# A helical minibinder against tyrosine–tRNA ligase

The surface covered by the binder lay on the tyrosine–tRNA ligase of the Klebsiella/Raoultella group, possibly a single domain of the enzyme. It combined a largely hydrophobic helical face with neighbouring strands and loops, bordered by charged side chains. The 69-residue binder lay across it with its first and third helices.

Target sequence: MLAEQVTRLVHGEEGLVAAKRITESLFNGNLSDLSEADFEQLAQDGVPMIELEKEADLMQALVDSELQPSRGQARKTIASNAVTINGEKQSDPEYVFNDGDRLFGRYTLLRRGKKNYCLVCWK

Starting binder sequence: SNPMARALFTIFNERLGRRMEAEMERRGLSTERVRRAFREAREALDNDDFRRAYELVTRLIDIALAAMQ

Computed backbone of the complex, before any changes:
Amino acid sequence: MLAEQVTRLVHGEEGLVAAKRITESLFNGNLSDLSEADFEQLAQDGVPMIELEKEADLMQALVDSELQPSRGQARKTIASNAVTINGEKQSDPEYVFNDGDRLFGRYTLLRRGKKNYCLVCWK
Amino acid sequence: SNPMARALFTIFNERLGRRMEAEMERRGLSTERVRRAFREAREALDNDDFRRAYELVTRLIDIALAAMQ
């Protein structure tokens, strides 16, 4: 009991210190200050996350992430400029991801509108 | 400004609010101030006022850290 309570208090405080660091880095736009562990924490906090092969195109990513139910709907949504890759809009339904889309060579944030998002972890 | 950093900032602040509420509940503490602060931060983000949201969130984190000492 005592050791467990002390451990939880330390994790809570350490978690908040890390959250402050992450918040400052993101506010300042300094993605280089973030670690791969920081992104894994986002997944543990319930951010939708999927794994994809690097050959996947944007339509497949939207379907597999459940941001859209079909390639047809994904095409329409992309063409209507409602999809962002790492915060930047992409309207080409034939778009294929490249290394510039991958933070640490591994992560890409997909969004459809403002509230629907998924973190892609590239194999 | 970095678009990915802005998108992640928004998402991280939403998730941080949930995590802080859960931590306060686990400790038997009131969550009202945490919920209010993150509601105000979300409203600031809806208006693209990232500085306001940042100030609200970092101040709340500092208050929580002080309370845990």

Nothing was measured: all structures and effects on binding are computed predictions. Each candidate carried one or more replacements in the binder and was compared with the running best, initially the starting design.

## The periphery of the interface

L65R left predicted affinity about the same and was not kept. On helix 3, the leucine had rested against target E13, L16 and V17. Arginine formed a salt bridge with E13, but lost V17 and approached the like-charged target K20, so the effects may have cancelled.

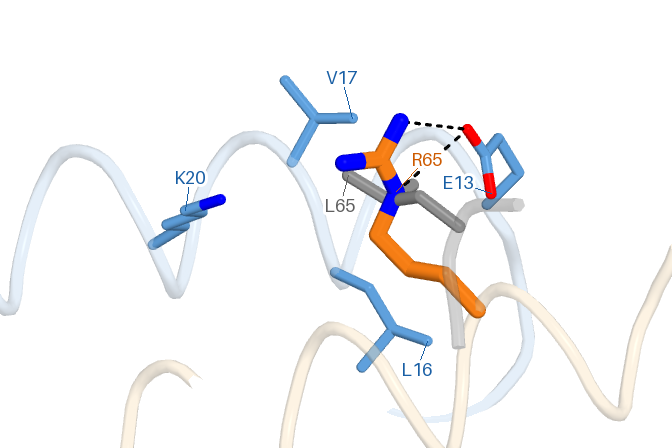
L65R beside target E13, L16, V17 and K20, with the old side chain gray, the new one orange and the target's residues blue. The close-ups each come from a single predicted structure, whose polar contacts are dashed; the text goes by what most predictions agree on, which may be fewer bonds.

E23D scored level with the running best and was set aside. Neither acidic side chain made a lasting contact with the target from this position on helix 1.

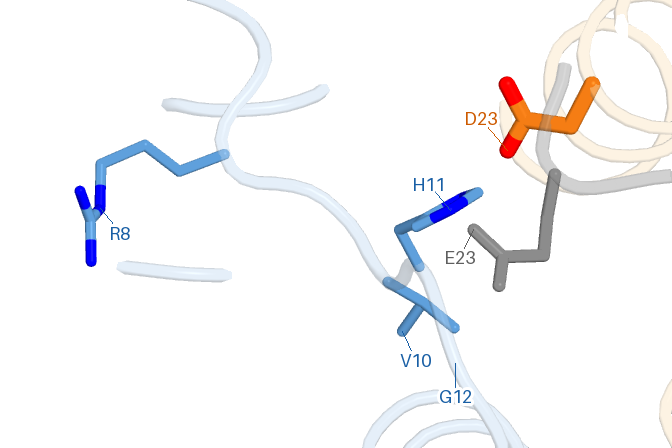
E23D with target R8, V10, H11 and G12.

## Helix 1 and its surroundings

A7E+F12H produced a predicted gain and became the running best. Binder A7 had only grazed the target, whereas glutamate formed a salt bridge with target R111, hydrogen-bonded to T84 and Y117, and lay against G87. Histidine kept the phenylalanine's contacts with target A19, I22, L26 and L42, adding hydrogen bonds to T23 and the A19 backbone. Both replacements thus found polar partners, but they came together and the pose shifted, so neither could be credited alone.

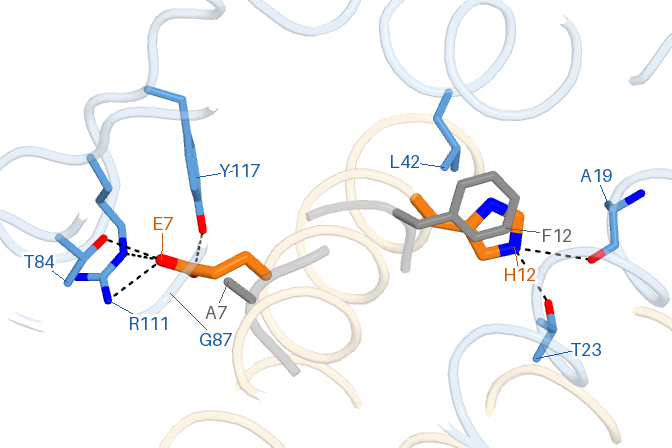
A7E+F12H among target A19, T23, L42, T84, G87, R111 and Y117.

L16Q was expected to be a much weaker binder and was rejected. In the shifted pose, the binder's leucine touched target V10; glutamine met target A19 instead, and the salt bridge between binder R19 and target D45 disappeared. A polar amide was probably ill suited to these nonpolar neighbours.

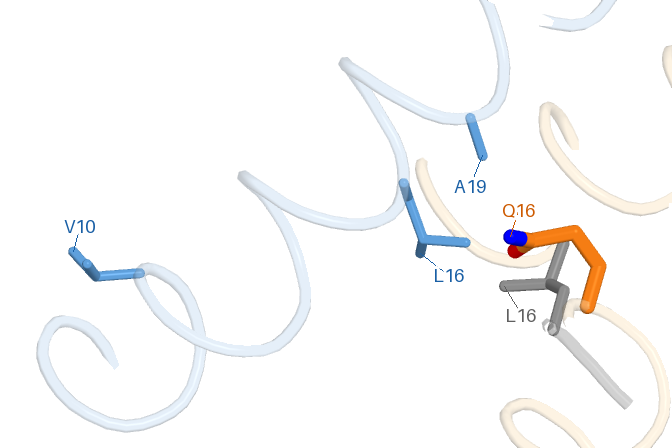
L16Q near target V10, L16 and A19.

N47R brought no appreciable predicted change and was not retained. This position on helix 2 had no steady target partner before or after, despite small rearrangements elsewhere.

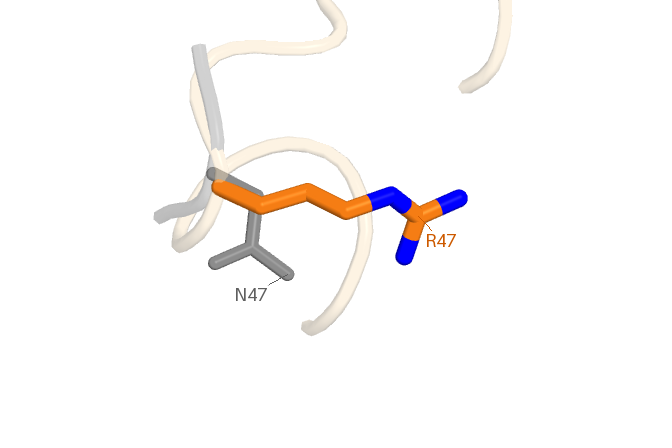
N47R, with no target residue close enough to be drawn.

For R15A+T58V, predicted affinity decreased, and the pair was discarded. Binder R15 had hydrogen-bonded to the backbone of target Q41 and Q44 and leaned on L42; alanine touched only target D45. On helix 3, threonine and valine alike merely brushed target K20 and T23. The lost hydrogen bonds offered one explanation, but this candidate could not separate the replacements.

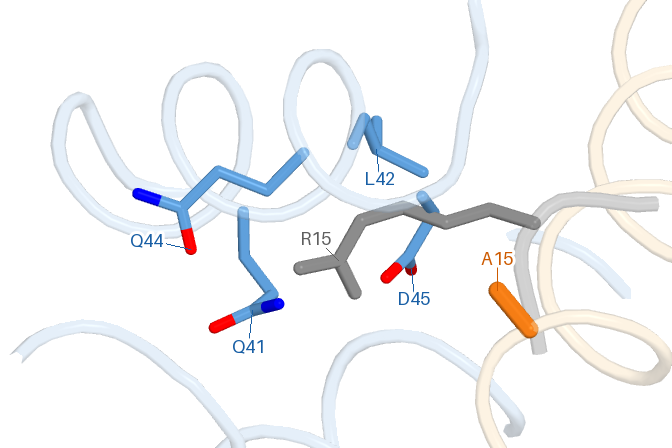
R15A with target Q41, L42, Q44 and D45.

T58V+L65R scored on a par with the running best, which stayed in place. Binder V58 remained marginal, while R65 again paired with target E13 at the price of approaching K20. The contacts of valine gave little reason to blame it for the preceding loss.

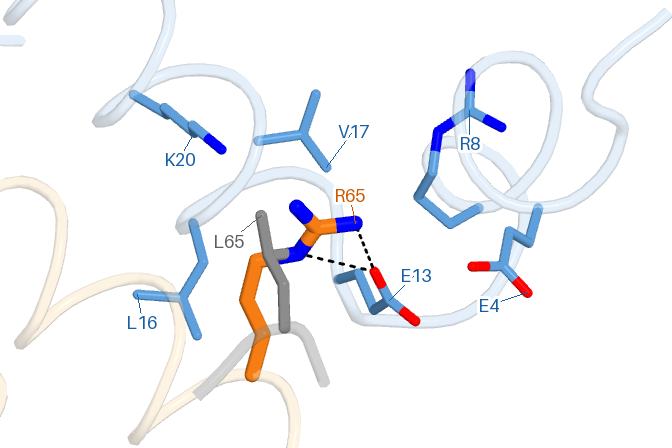
L65R with target E4, R8, E13, L16, V17 and K20.

F9Y gave a predicted loss and was dropped. Tyrosine preserved the phenylalanine's contacts with target T23 and L26 and also reached F27, but binder A5 lost target L26 and binder L8 lost target L42. The added hydroxyl had no evident hydrogen-bond partner and may have disturbed the neighbouring hydrophobic packing.

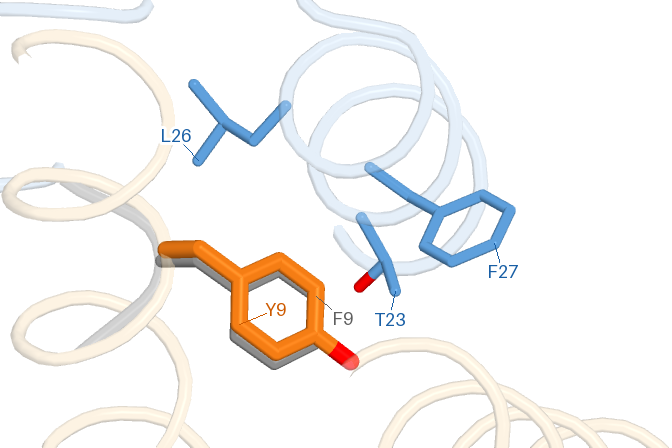
F9Y against target T23, L26 and F27.

With R27S, predicted affinity was essentially unchanged, and the replacement was not adopted. The binder's arginine had touched the like-charged target R8, whereas serine made no steady contact. Removing that possible repulsion brought no evident benefit.

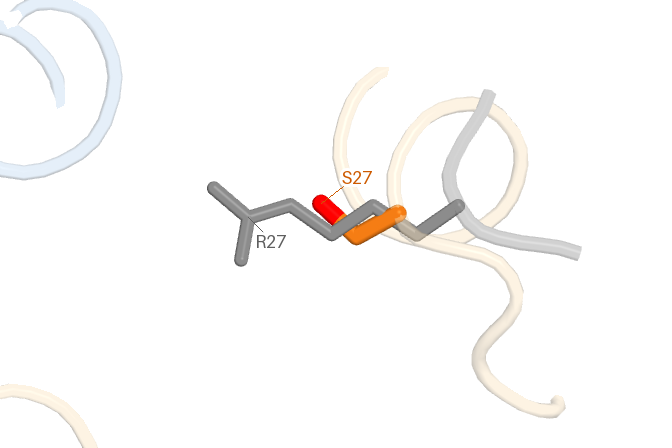
R27S, with the old binder laid onto the new pose and no target residue close enough to be drawn.

T10P scored above the running best and took its place. Threonine had scarcely reached target Y117, and proline had no stable partner, so direct contacts did not explain the gain. Elsewhere, binder M4 regained target F39, binder F9 regained target F27, and binder L16 met target A19. Proline usually disrupts a helix, but here it may have adjusted how helix 1 sat.

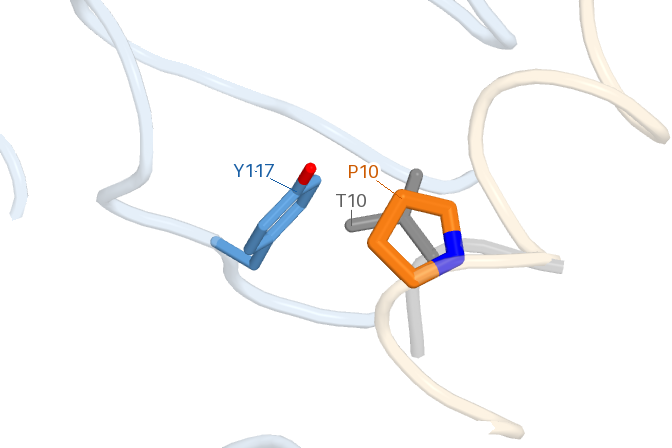
T10P near target Y117.

R15A, now made alone, was expected to be a stronger binder and was carried forward. Arginine had held the backbone of target Q41 and Q44, touched L42 and formed a salt bridge with D45; alanine barely reached L42, D45 and V47. These lost contacts did not account for a gain. The earlier candidate with R15A had carried T58V and lacked P10, so the effect appeared to depend on context.

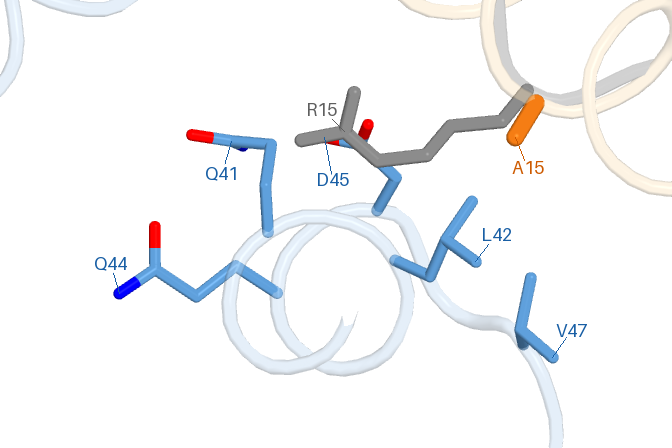
R15A beside target Q41, L42, Q44, D45 and V47.

## Helix 1 between the strands and the helical face

E7D led to a predicted loss and was rejected. Aspartate kept the salt bridge to target R111 and touched Y117, but gave up the T84 hydrogen bond and the G87 contact. The backbone hydrogen bond between binder M4 and target N86 also vanished. Charge alone seemed insufficient without the extra reach of glutamate.

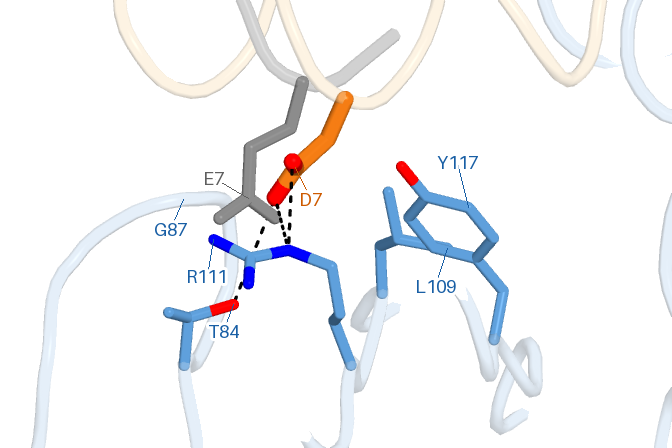
E7D among target T84, G87, L109, R111 and Y117.

R19K scored below the running best and was not kept. The binder's arginine had lain against target Q41 and formed a salt bridge with D45, whereas lysine hardly engaged either. The longer side chain and broad guanidinium group of arginine probably spanned this gap better.

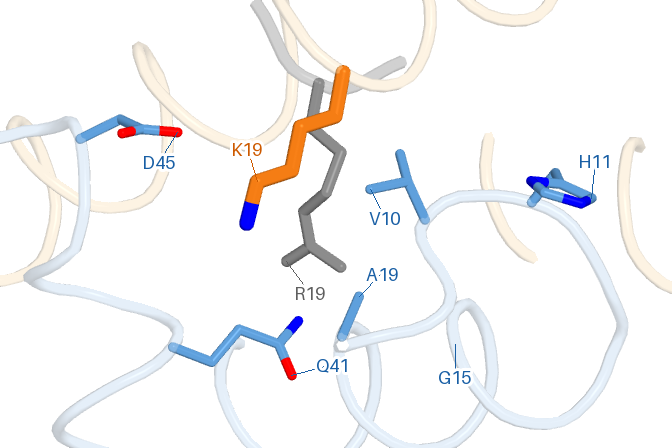
R19K with target V10, H11, G15, A19, Q41 and D45.

For E7D+L8V, predicted affinity decreased sharply, and the running best stood. Aspartate again retained target R111 but lost T84 and G87. Binder L8 had bridged target L26, F39 and L109, of which valine reached only L26. Since E7D alone had cost less, the shorter side chain at position 8 probably added to the loss by underfilling a hydrophobic pocket.

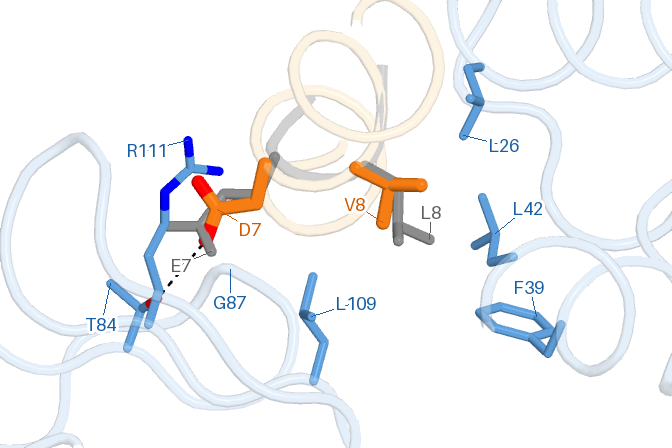
E7D+L8V among target L26, F39, L42, T84, G87, L109 and R111.

F9L caused a large predicted loss and was discarded. Leucine still touched target L26 but no longer F27, and binder M20 lost target L16. Together with F9Y, this suggested that the site preferred an aromatic ring without a polar substituent.

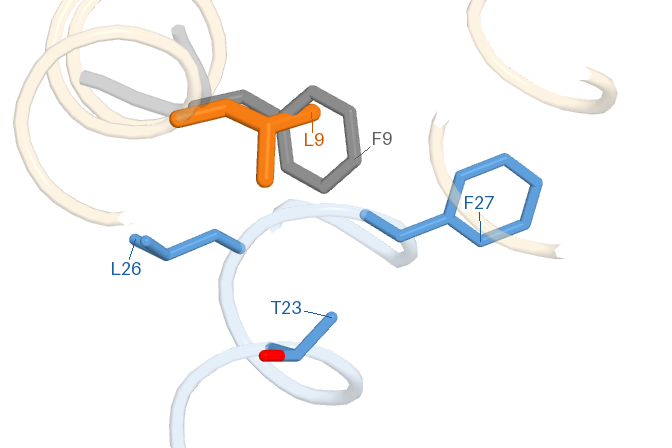
F9L facing target T23, L26 and F27.

## The ends of the helices and the outer positions

L65F was expected to bind about as well as the running best and was not taken up. Phenylalanine covered the same target residues as leucine, namely E13, L16 and V17. With arginine also tolerated, this edge of helix 3 appeared undemanding.

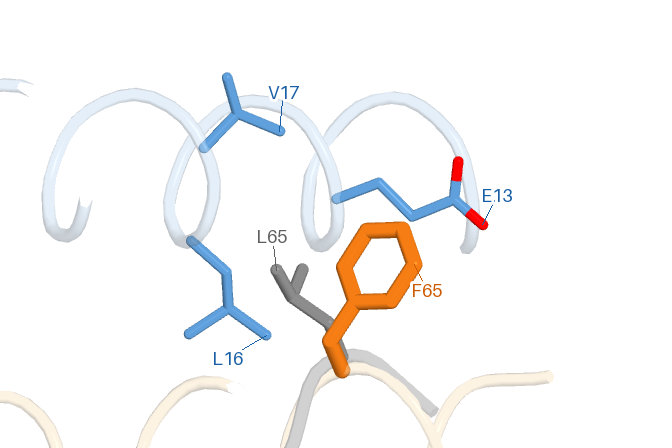
L65F against target E13, L16 and V17.

P3S scored far below the running best and was rejected. At the start of helix 1, proline had nestled against the target's G87 and E88 loop residues. Serine kept G87 and exchanged packing on E88 for a hydrogen bond. So small a change in contacts hardly explained the result, although proline's rigidity may have helped set the start of the helix against the loop.

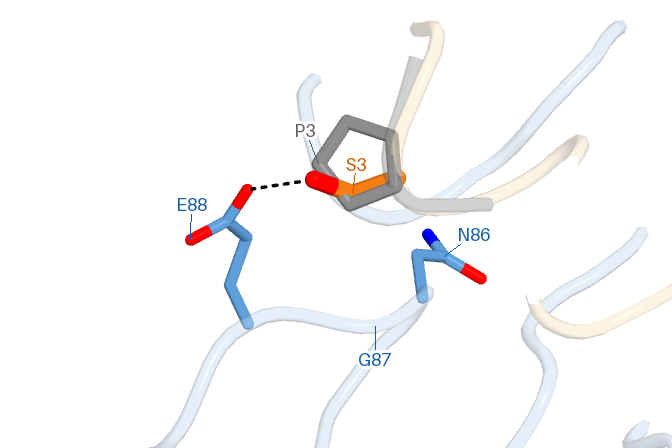
P3S beside target N86, G87 and E88.

M24A+R42M made no appreciable difference to predicted affinity and was not retained. These binder positions, on helices 1 and 2 respectively, had no lasting target contact with either the old or the new side chains.

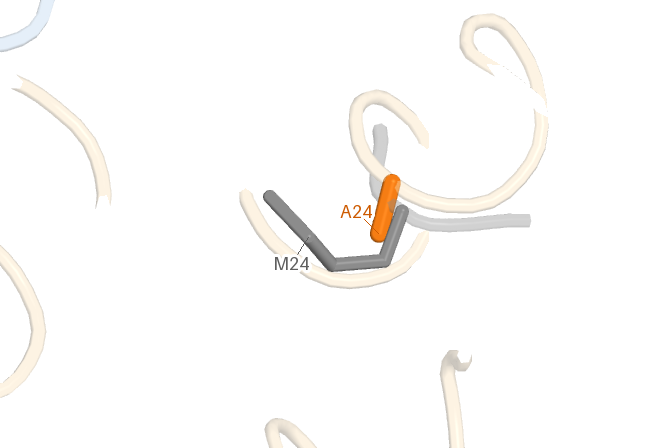
M24A, with no target residue close enough to be drawn.

## The resulting interface

The best design overall carried A7E, T10P, F12H and R15A. It was expected to be a much stronger binder than the starting design, and its interface was modelled with confidence.

Final binder sequence: SNPMARELFPIHNEALGRRMEAEMERRGLSTERVRRAFREAREALDNDDFRRAYELVTRLIDIALAAMQ

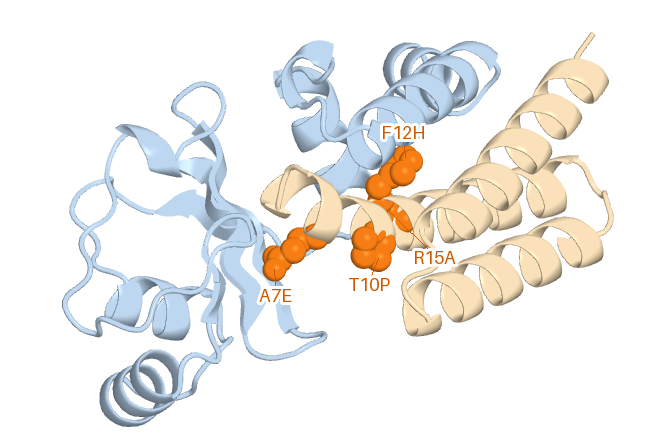
The whole final complex, with the target pale blue, the binder pale orange and the side chains that differ from the start as orange spheres.

The predictions favored an interface carried chiefly by helix 1, with well-fitted nonpolar side chains: proline at binder position 3 against target G87 and E88, leucine at 8 among target L26, F39 and L109, phenylalanine at 9 against target L26 and F27, and leucine at 16 near target A19. Around these, they favored long charged side chains, with glutamate at 7 reaching target R111 and T84, and arginine at 19 reaching target D45. Histidine at 12 combined packing with a hydrogen bond to target T23, though its contribution was never isolated. Proline at 10 and then alanine at 15 were preferred for reasons that may not transfer to another scaffold.

Binder M4 tied into the target's N86 backbone, while F50, R51, Y54, I61 and D62 on helix 3 covered the target helix from L16 to F27; none of these was varied. Position 65 and the tested positions away from the target offered little to gain. The changes the predictions disfavored were shortening the side chains at binder positions 7, 8 and 19, removing the ring at 9, and introducing polar groups at 3, 9 or 16.